# Tuning a nanobody against the Death on curing protein

The target is the Death on curing protein from Selenomonadaceae: MNVEYSVQLLLTDILQFHSDLEGSEIPVGEGVRDIALLEAAVNAPFQTFGGEDLFPELHEKAARLCYGIANNHAFIDGNKRTAVHAMEMFLLLNEKTLECTDDELENIILGVAEGSISYEKMACWIKEHI

The starting binder is a nanobody (VHH): QVQLVETGGGLVQPGGSLRLSCAASGFTFSNADFGWARQVPGKGLEWVSYIDMYGATLYQDSVKGRFTISRDNAKSTVYLQMNSLKPEDTAVYYCATWPEEDPESYGHPSWGQGTQVTVSS

The predicted pose of the binder on its target:
């Protein structure tokens, strides 16, 4: 059993990331449609089932976090950009840096949001780029 | 009140197939994740499969390629299609859910009552 601590982002961190986008050069519309969906997305990477972590590795947790925020529509606007930033900060807090071009990152997040990239493919992609 | 009712268990020969159904009520089905776990008598629970609210799926290595989890939001039902069944698949199968509107479900899903699957000659 690999017992490795991962630093979890807080709901307030996700809200701050989105708030930062509201003030950016290409701002998103403000507003949280469903706070419970954000809480679920923040917590899902750390779920257990049958006494096992569903997402035991760092890249798996990062994928689940990004996938959840991108697809749960908890914000009125900016879900994909918030999901990407949350993933990057989650990895950074856990001493990993995502190494890819802006175009590669855009393509992966669009695929996740459109349903063309599975969670498993997302997790593999992250593993290869950290 | 979260309710999960599993059906579709039974006796099947090795190599056979079964489809389990989990009918859900008492919460917003489309905002919940679901899973199947199984328990062999005298052993702990083993997770089998998981499907999130967006349809993304995860499988335990021992069942990959043989089992398929799916969901039908219109019918509030989760399915587990089990193909190429082996005697070691014999267990009580439980449906589980993490409903979004119950924050106390984090880390602790709500469970159904289970359905027996027996794979024997």
């Amino acid at each position: 059993m690999n017992v490795e601590y991962s630093v979890q982002l807080l709901l307030t961190d996700i809200l701050q990331f989105h708030s930062d986008l509201e003030g950016s050069e290409i701002p998103v519309g403000e507003g949280v449609r469903d706070i419970a969906l954000l809480e679920a997305a923040v917590n899902a990477p750390f779920q257990t089932f049958g006494g096992e972590d569903l997402f035991p590795e760092l890249h798996e947790k990062a994928a689940r976090l990004c996938y959840g925020i991108a697809n749960n529509h908890a914000f009125i606007d900016g879900n994909k950009r918030t999901a990407v930033h949350a993933m990057e900060m989650f990895l950074l807090l856990n001493e990993k840096t995502l190494e890819c071009t802006d175009d590669e990152l855009e393509n992966i997040i669009l695929g996740v949001a459109e349903g063309s990239i599975s969670y498993e493919k997302m997790a593999c992609w992250i593993k290869e780029h950290i | 009140q979260v309710q999960l009712v599993e059906t579709g268990g039974g006796l099947v020969q090795p190599g056979g197939s079964l489809r389990l159904s989990c009918a859900a009520s008492g919460f917003t089905f489309s905002n919940a994740d679901f899973g199947w776990a199984r328990q062999v008598p005298g052993k702990g629970l083993e997770w089998v499969s998981y499907i999130d609210m967006y349809g993304a799926t995860l499988y335990q290595d021992s069942v990959k390629g043989r089992f398929t989890i799916s969901r039908d939001n219109a019918k509030s039902t989760v399915y587990l299609q089990m193909n190429s069944l082996k005697p070691e698949d014999t267990a009580v199968y439980y449906c589980a859910t993490w409903p979004e509107e119950d924050p106390e479900s984090y880390g602790h899903p709500s469970w159904g009552q289970g359905t027996q699957v027996t794979v024997s000659s």

The site spans helices and loops of the target. Its loop residue F49 sits against the binder's A37, W47, A96, W98 and W111. The binder's CDR2 covers target L54, F55, Y67, N71, N72 and Y119, CDR1 meets target R64, and CDR3 reaches target A36, L37 and N43, passing close to D34.

Nothing here is measured: both the structures and the effects on binding are computed. Numbering runs sequentially along each chain rather than following an antibody scheme. Every change is in the binder, and each mutant is built on the baseline, the best design so far.

## D33P + D52A

D33 in CDR1 forms a salt bridge with target R64, while D52 in CDR2 grazes target R64 and Y67. Relative to the baseline, D33P + D52A lowers predicted affinity. The mutant has no reliable pose to inspect, but it removes two carboxylates near an arginine, and proline may also distort CDR1.

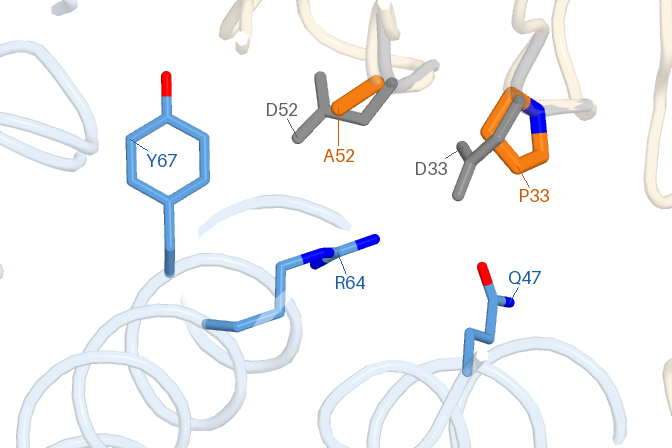
D33P + D52A laid onto the baseline pose near target Q47, R64 and Y67, with old side chains gray, new ones orange and target residues blue. The close-ups each come from a single predicted structure, whose polar contacts are dashed; the text follows the consensus of the predictions, so the two can differ.

## D33E + D52Y

The same aspartates beside target R64 become glutamate and tyrosine. The pair probably leaves the binder holding far less tightly, as modelled, and its placement is uncertain. One negative charge survives, so the extra bulk may be the trouble, though either change could be responsible.

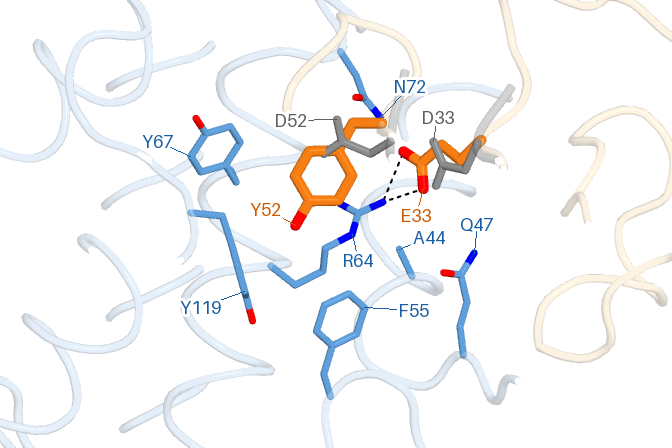
D33E + D52Y among target residues including Q47, F55, R64 and Y67.

## Y50V + Y54G

In CDR2, Y50 rests on target L54. Binder Y54 lies against target Y67, N71 and N72 and hydrogen-bonds to the backbone of G68 and N72. Y50V + Y54G seems strongly unfavorable to predicted binding. No convincing complex emerges, plausibly because two aromatic packing surfaces disappear at once.

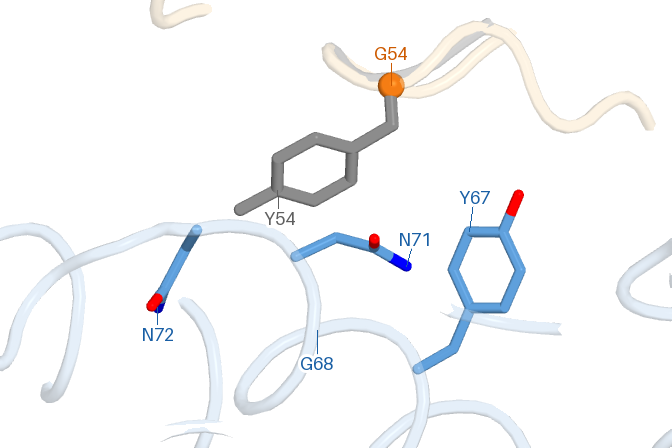
Y54G laid onto the baseline pose beside target Y67, G68, N71 and N72.

## G35R + Y50F

G35 in CDR1 just reaches target F49, and Y50 contacts target L54. Against the baseline, G35R + Y50F sharply lowers computed affinity and leaves the pose unresolved. A long, charged side chain beside F49 looks more disruptive than a missing hydroxyl, but this mutant cannot separate the two.

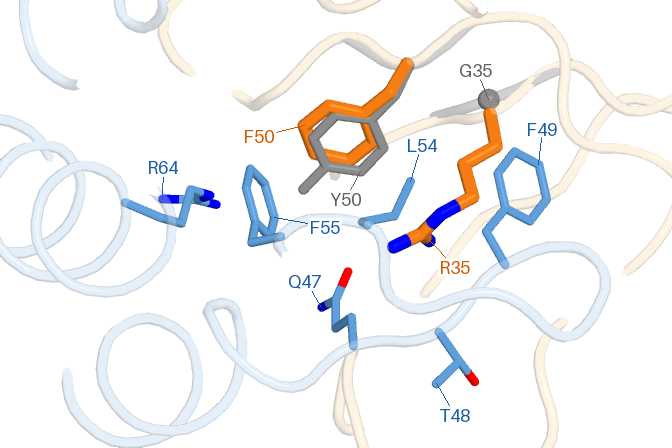
G35R + Y50F laid onto the baseline pose near target Q47, F49, L54 and R64.

## Y106K

Y106 in CDR3 leans on target N43. With lysine there, the binder is expected to hold about as tightly, and the baseline stays. K106 finds no lasting partner, while binder N31 picks up target L37. The tyrosine's contact appears dispensable, or else is compensated.

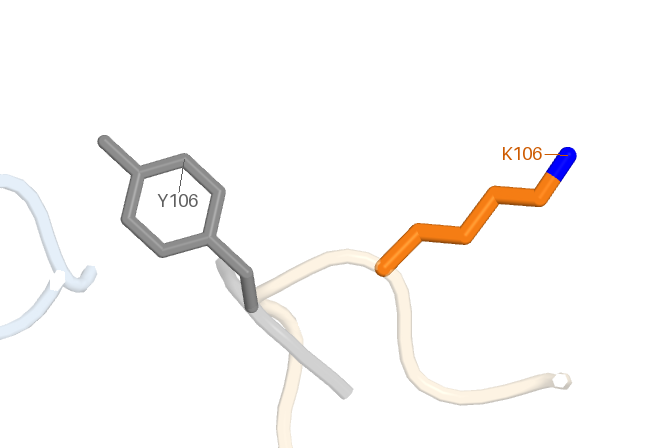
Y106K, with the earlier binder laid onto the mutant's pose.

## N31R

N31 in CDR1 has no consistent contact in the baseline. Arginine here seems favorable to predicted binding, and N31R is carried forward. R31 forms a salt bridge with target D34 and lies against L37, so its reach and charge likely both help. Elsewhere, binder D52 gains a salt bridge with target R64, and the backbone of binder G107 hydrogen-bonds to target Q47.

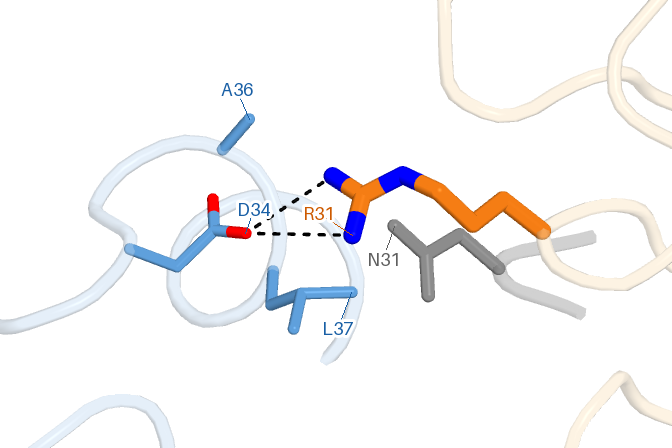
N31R beside target D34, A36 and L37.

## Y54H + S105P

Y54 sits against target Y67, N71 and N72, whereas S105 in CDR3 has no regular partner. Y54H + S105P raises modelled affinity over the baseline, and both changes are kept.

H54 still contacts target Y67 and N71, and hydrogen-bonds to N72 and the N71 backbone. P105 brushes target Q47, which loses hydrogen bonds to binder W98 and G107. Histidine may suit the polar asparagines, and proline may stiffen CDR3, but neither can be credited alone.

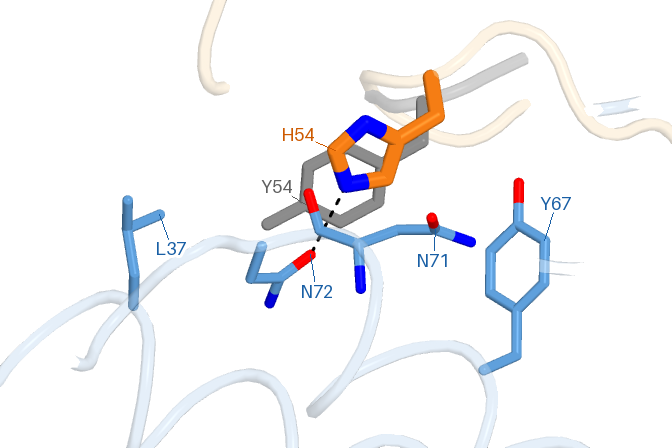
Y54H with target L37, Y67, N71 and N72.

## M53L + L58W

In CDR2, M53 covers target L37, and L58 nestles among target L54, F55 and Y119. M53L + L58W is predicted to leave the binder holding much less tightly. L53 only skims target L37 and N72. W58 contacts target F55, R64 and Y119 but not L54, and binder D52 stops packing against R64. The indole may crowd that arginine, or the weaker L37 contact may matter. A new hydrogen bond from binder H54 to the target N72 backbone does not compensate.

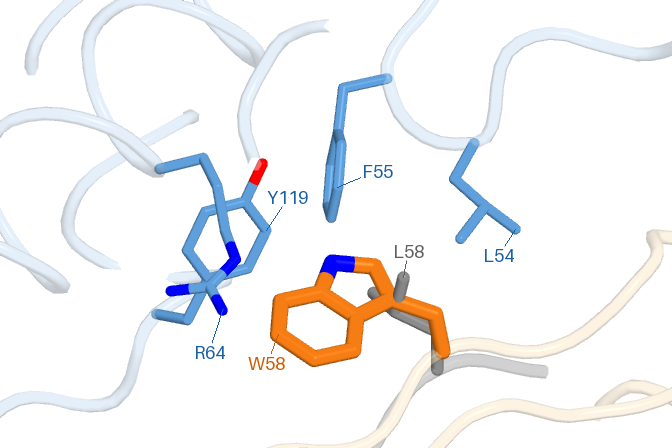
L58W among target L54, F55, R64 and Y119.

## R31Y

R31 pairs with target D34 and lies on L37. Tyrosine in its place appears highly unfavorable to computed binding. Y31 keeps the L37 contact but trades the salt bridge for a hydrogen bond. Binder W47, A56 and L58 lose packing on target E52, Y67 and L54, respectively, although binder D33 and W98 gain contacts with target Q47 and L54. The cost may combine lost charge with a shift across the interface.

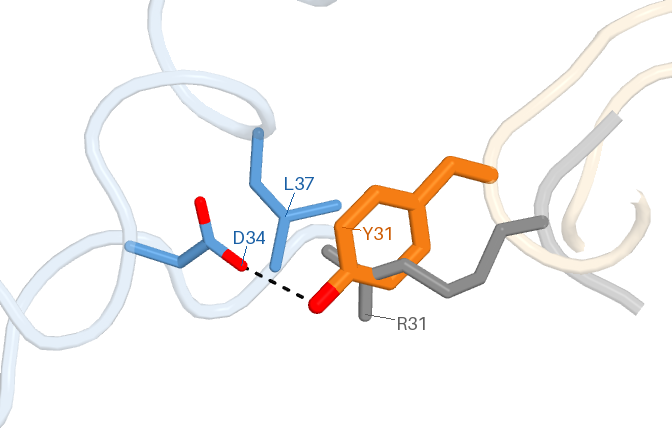
R31Y beside target D34 and L37.

## Y50F

Y50, resting on target L54, loses only its hydroxyl. Predicted affinity stays about at baseline, and the change is not kept. F50 lies against target Q47 and L54, which suggests that the ring does most of the work.

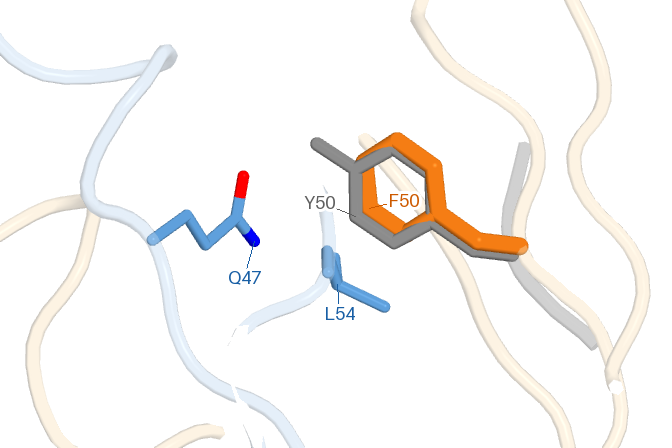
Y50F with target Q47 and L54.

## R31N

R31, the partner of target D34 and L37, returns to the starting asparagine. The binder is expected to hold less tightly as a result. N31 makes no salt bridge and only grazes L37, supporting the idea that this spot rewards a long, positive side chain.

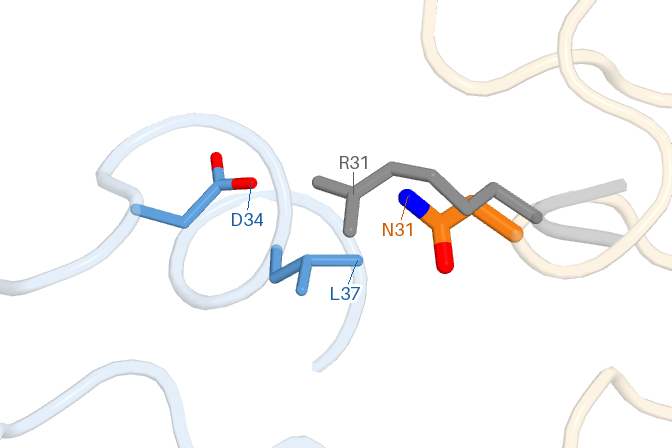
R31N beside target D34 and L37.

## G35V

G35, at the edge of target F49, acquires a branched side chain. This seems very unfavorable to modelled binding, with no dependable pose. Since even a modest hydrophobic group is costly, glycine probably leaves room that F49 needs.

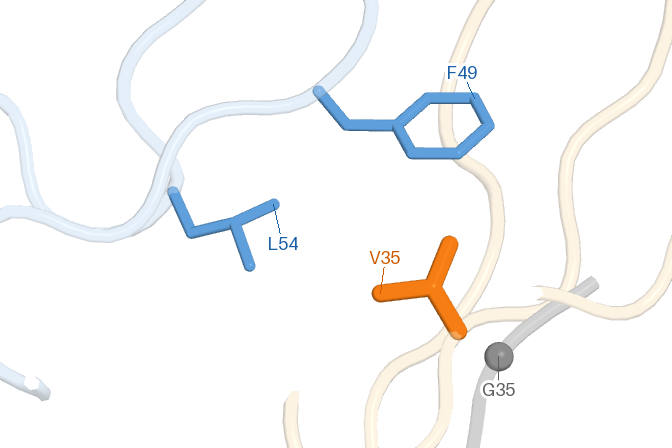
G35V near target F49 and L54.

## D33M + L58W

D33 now touches target R64 only lightly, while L58 contacts target L54, F55 and Y119. D33M + L58W drops predicted affinity far below baseline, and the new contacts cannot be read reliably. Both mutants containing W58 fare badly, which casts suspicion on it without isolating it.

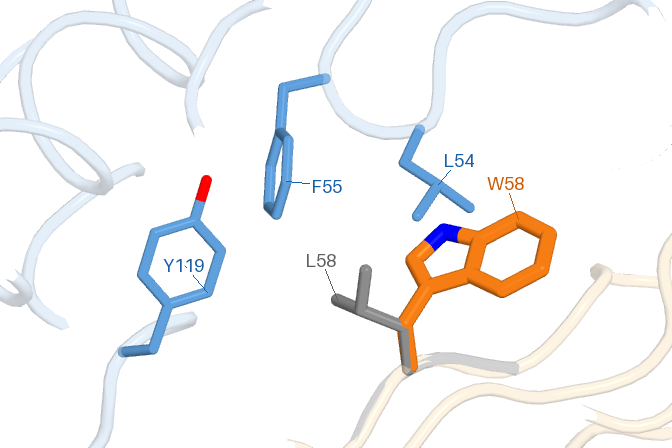
L58W laid onto the baseline pose among target L54, F55 and Y119.

## Y50D

Aspartate replaces the Y50 ring that meets target L54. By prediction, this leaves the binder holding far less tightly, with no settled pose. A short, charged group is presumably a poor partner for leucine and expensive to bury.

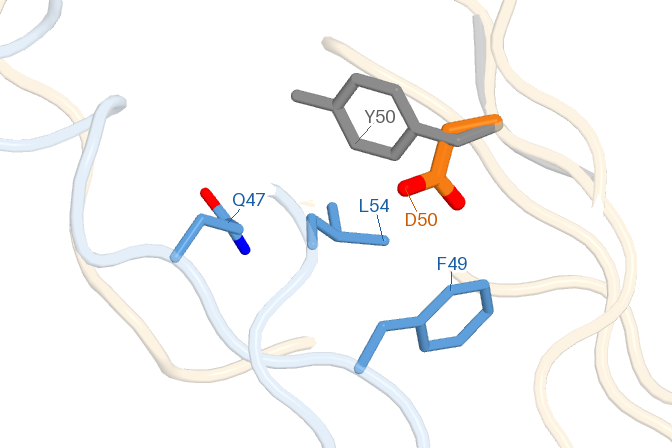
Y50D laid onto the baseline pose near target Q47, F49 and L54.

## Y50A + Y106M

Y50 lies on target L54, and Y106 now rests on target A40. Y50A + Y106M looks strongly unfavorable to computed binding and yields no trustworthy complex. Position 106 tolerates lysine in the starting design, so losing the ring at 50 is the likelier cause, though neither change is tested alone.

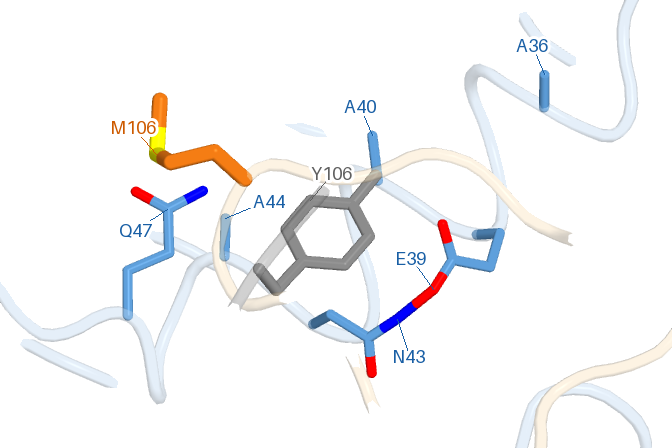
Y106M near target residues including A40, N43, A44 and Q47.

## Y50N

Y50, against target L54, becomes a neutral amide. Modelled affinity falls far below baseline, and the pose is uncertain. Charge alone therefore seems not to explain Y50D. Among the replacements tried here, only phenylalanine is ever tolerated, which points to a need for aromatic packing.

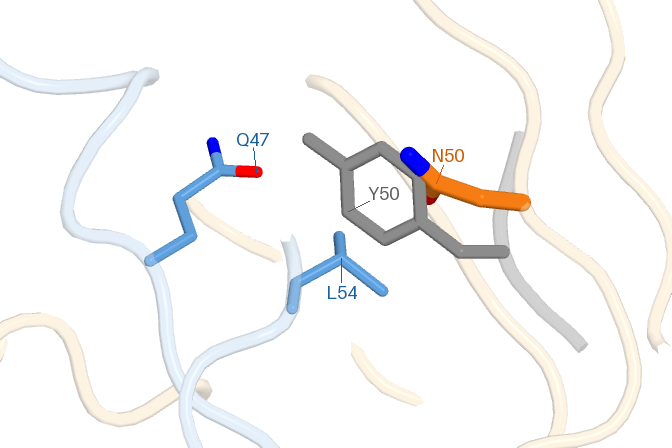
Y50N with target Q47 and L54.

## G35K + Y50F

G35 borders target F49, and Y50 contacts target L54. With G35K + Y50F, the binder is expected to hold much less tightly and finds no clear placement. Y50F alone is about neutral on this baseline, so lysine is the probable cause, crowding F49 as valine and arginine may do.

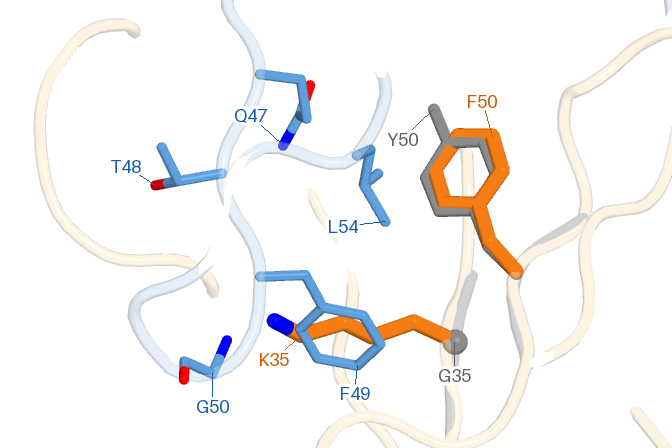
G35K + Y50F laid onto the baseline pose near target Q47, F49 and L54.

## E100L

E100 in CDR3 carries a negative charge close to target D34. Leucine here seems favorable to predicted binding, and E100L is kept. L100 lies against target A36 and L37, so it likely both relieves repulsion and adds hydrophobic contact.

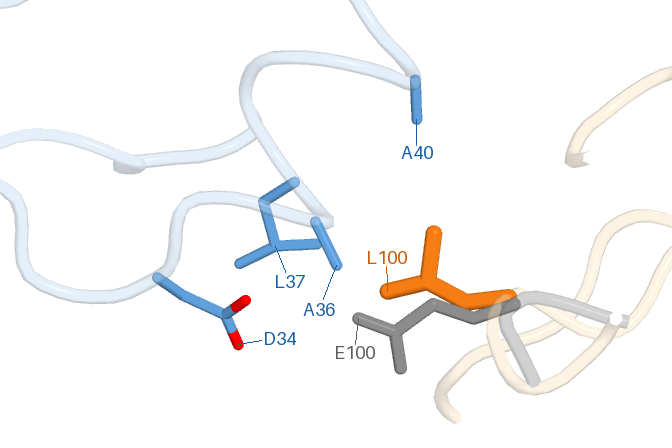
E100L with target D34, A36, L37 and A40.

## N31R + Y54H + E100L + S105P

The best design combines these changes and is predicted to bind far better than the start: QVQLVETGGGLVQPGGSLRLSCAASGFTFSRADFGWARQVPGKGLEWVSYIDMHGATLYQDSVKGRFTISRDNAKSTVYLQMNSLKPEDTAVYYCATWPLEDPEPYGHPSWGQGTQVTVSS

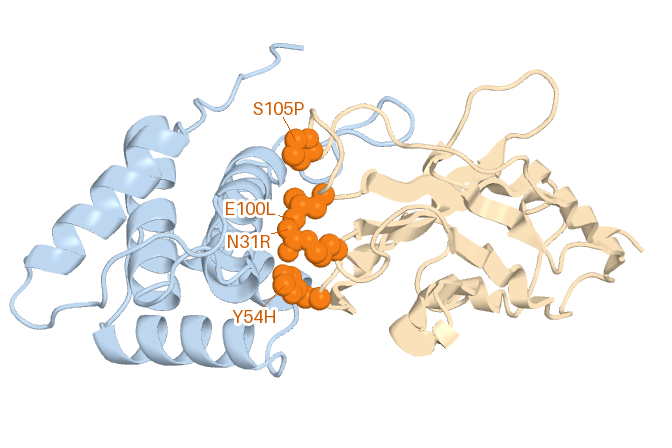
The final complex, with the target pale blue, the binder pale orange and side chains that differ from the start as orange spheres.

## What this target wants

The predictions favor a hydrophobic cradle for target F49, built from binder A37, W47, A96, W98 and W111. Those residues are never varied, so their role rests on contacts alone. Beside them, glycine is favored at 35 and an aromatic ring at 50, against target L54.

Around target D34, A36 and L37, the preferred binder has arginine at 31 for a salt bridge and leucine at 100 for packing. In CDR2 it keeps D52 opposite target R64, M53 on target L37, and L58 among target L54, F55 and Y119, although these are only tested in paired changes. Binder H54, facing target Y67, N71 and N72, is favored together with P105. Position 106 looks more permissive.

The predictions argue against adding a side chain at binder position 35, removing the ring at 50, giving up the positive charge at 31, or leaving an acid at 100. More tentatively, they discourage tryptophan at 58 and replacing D33 and D52 together.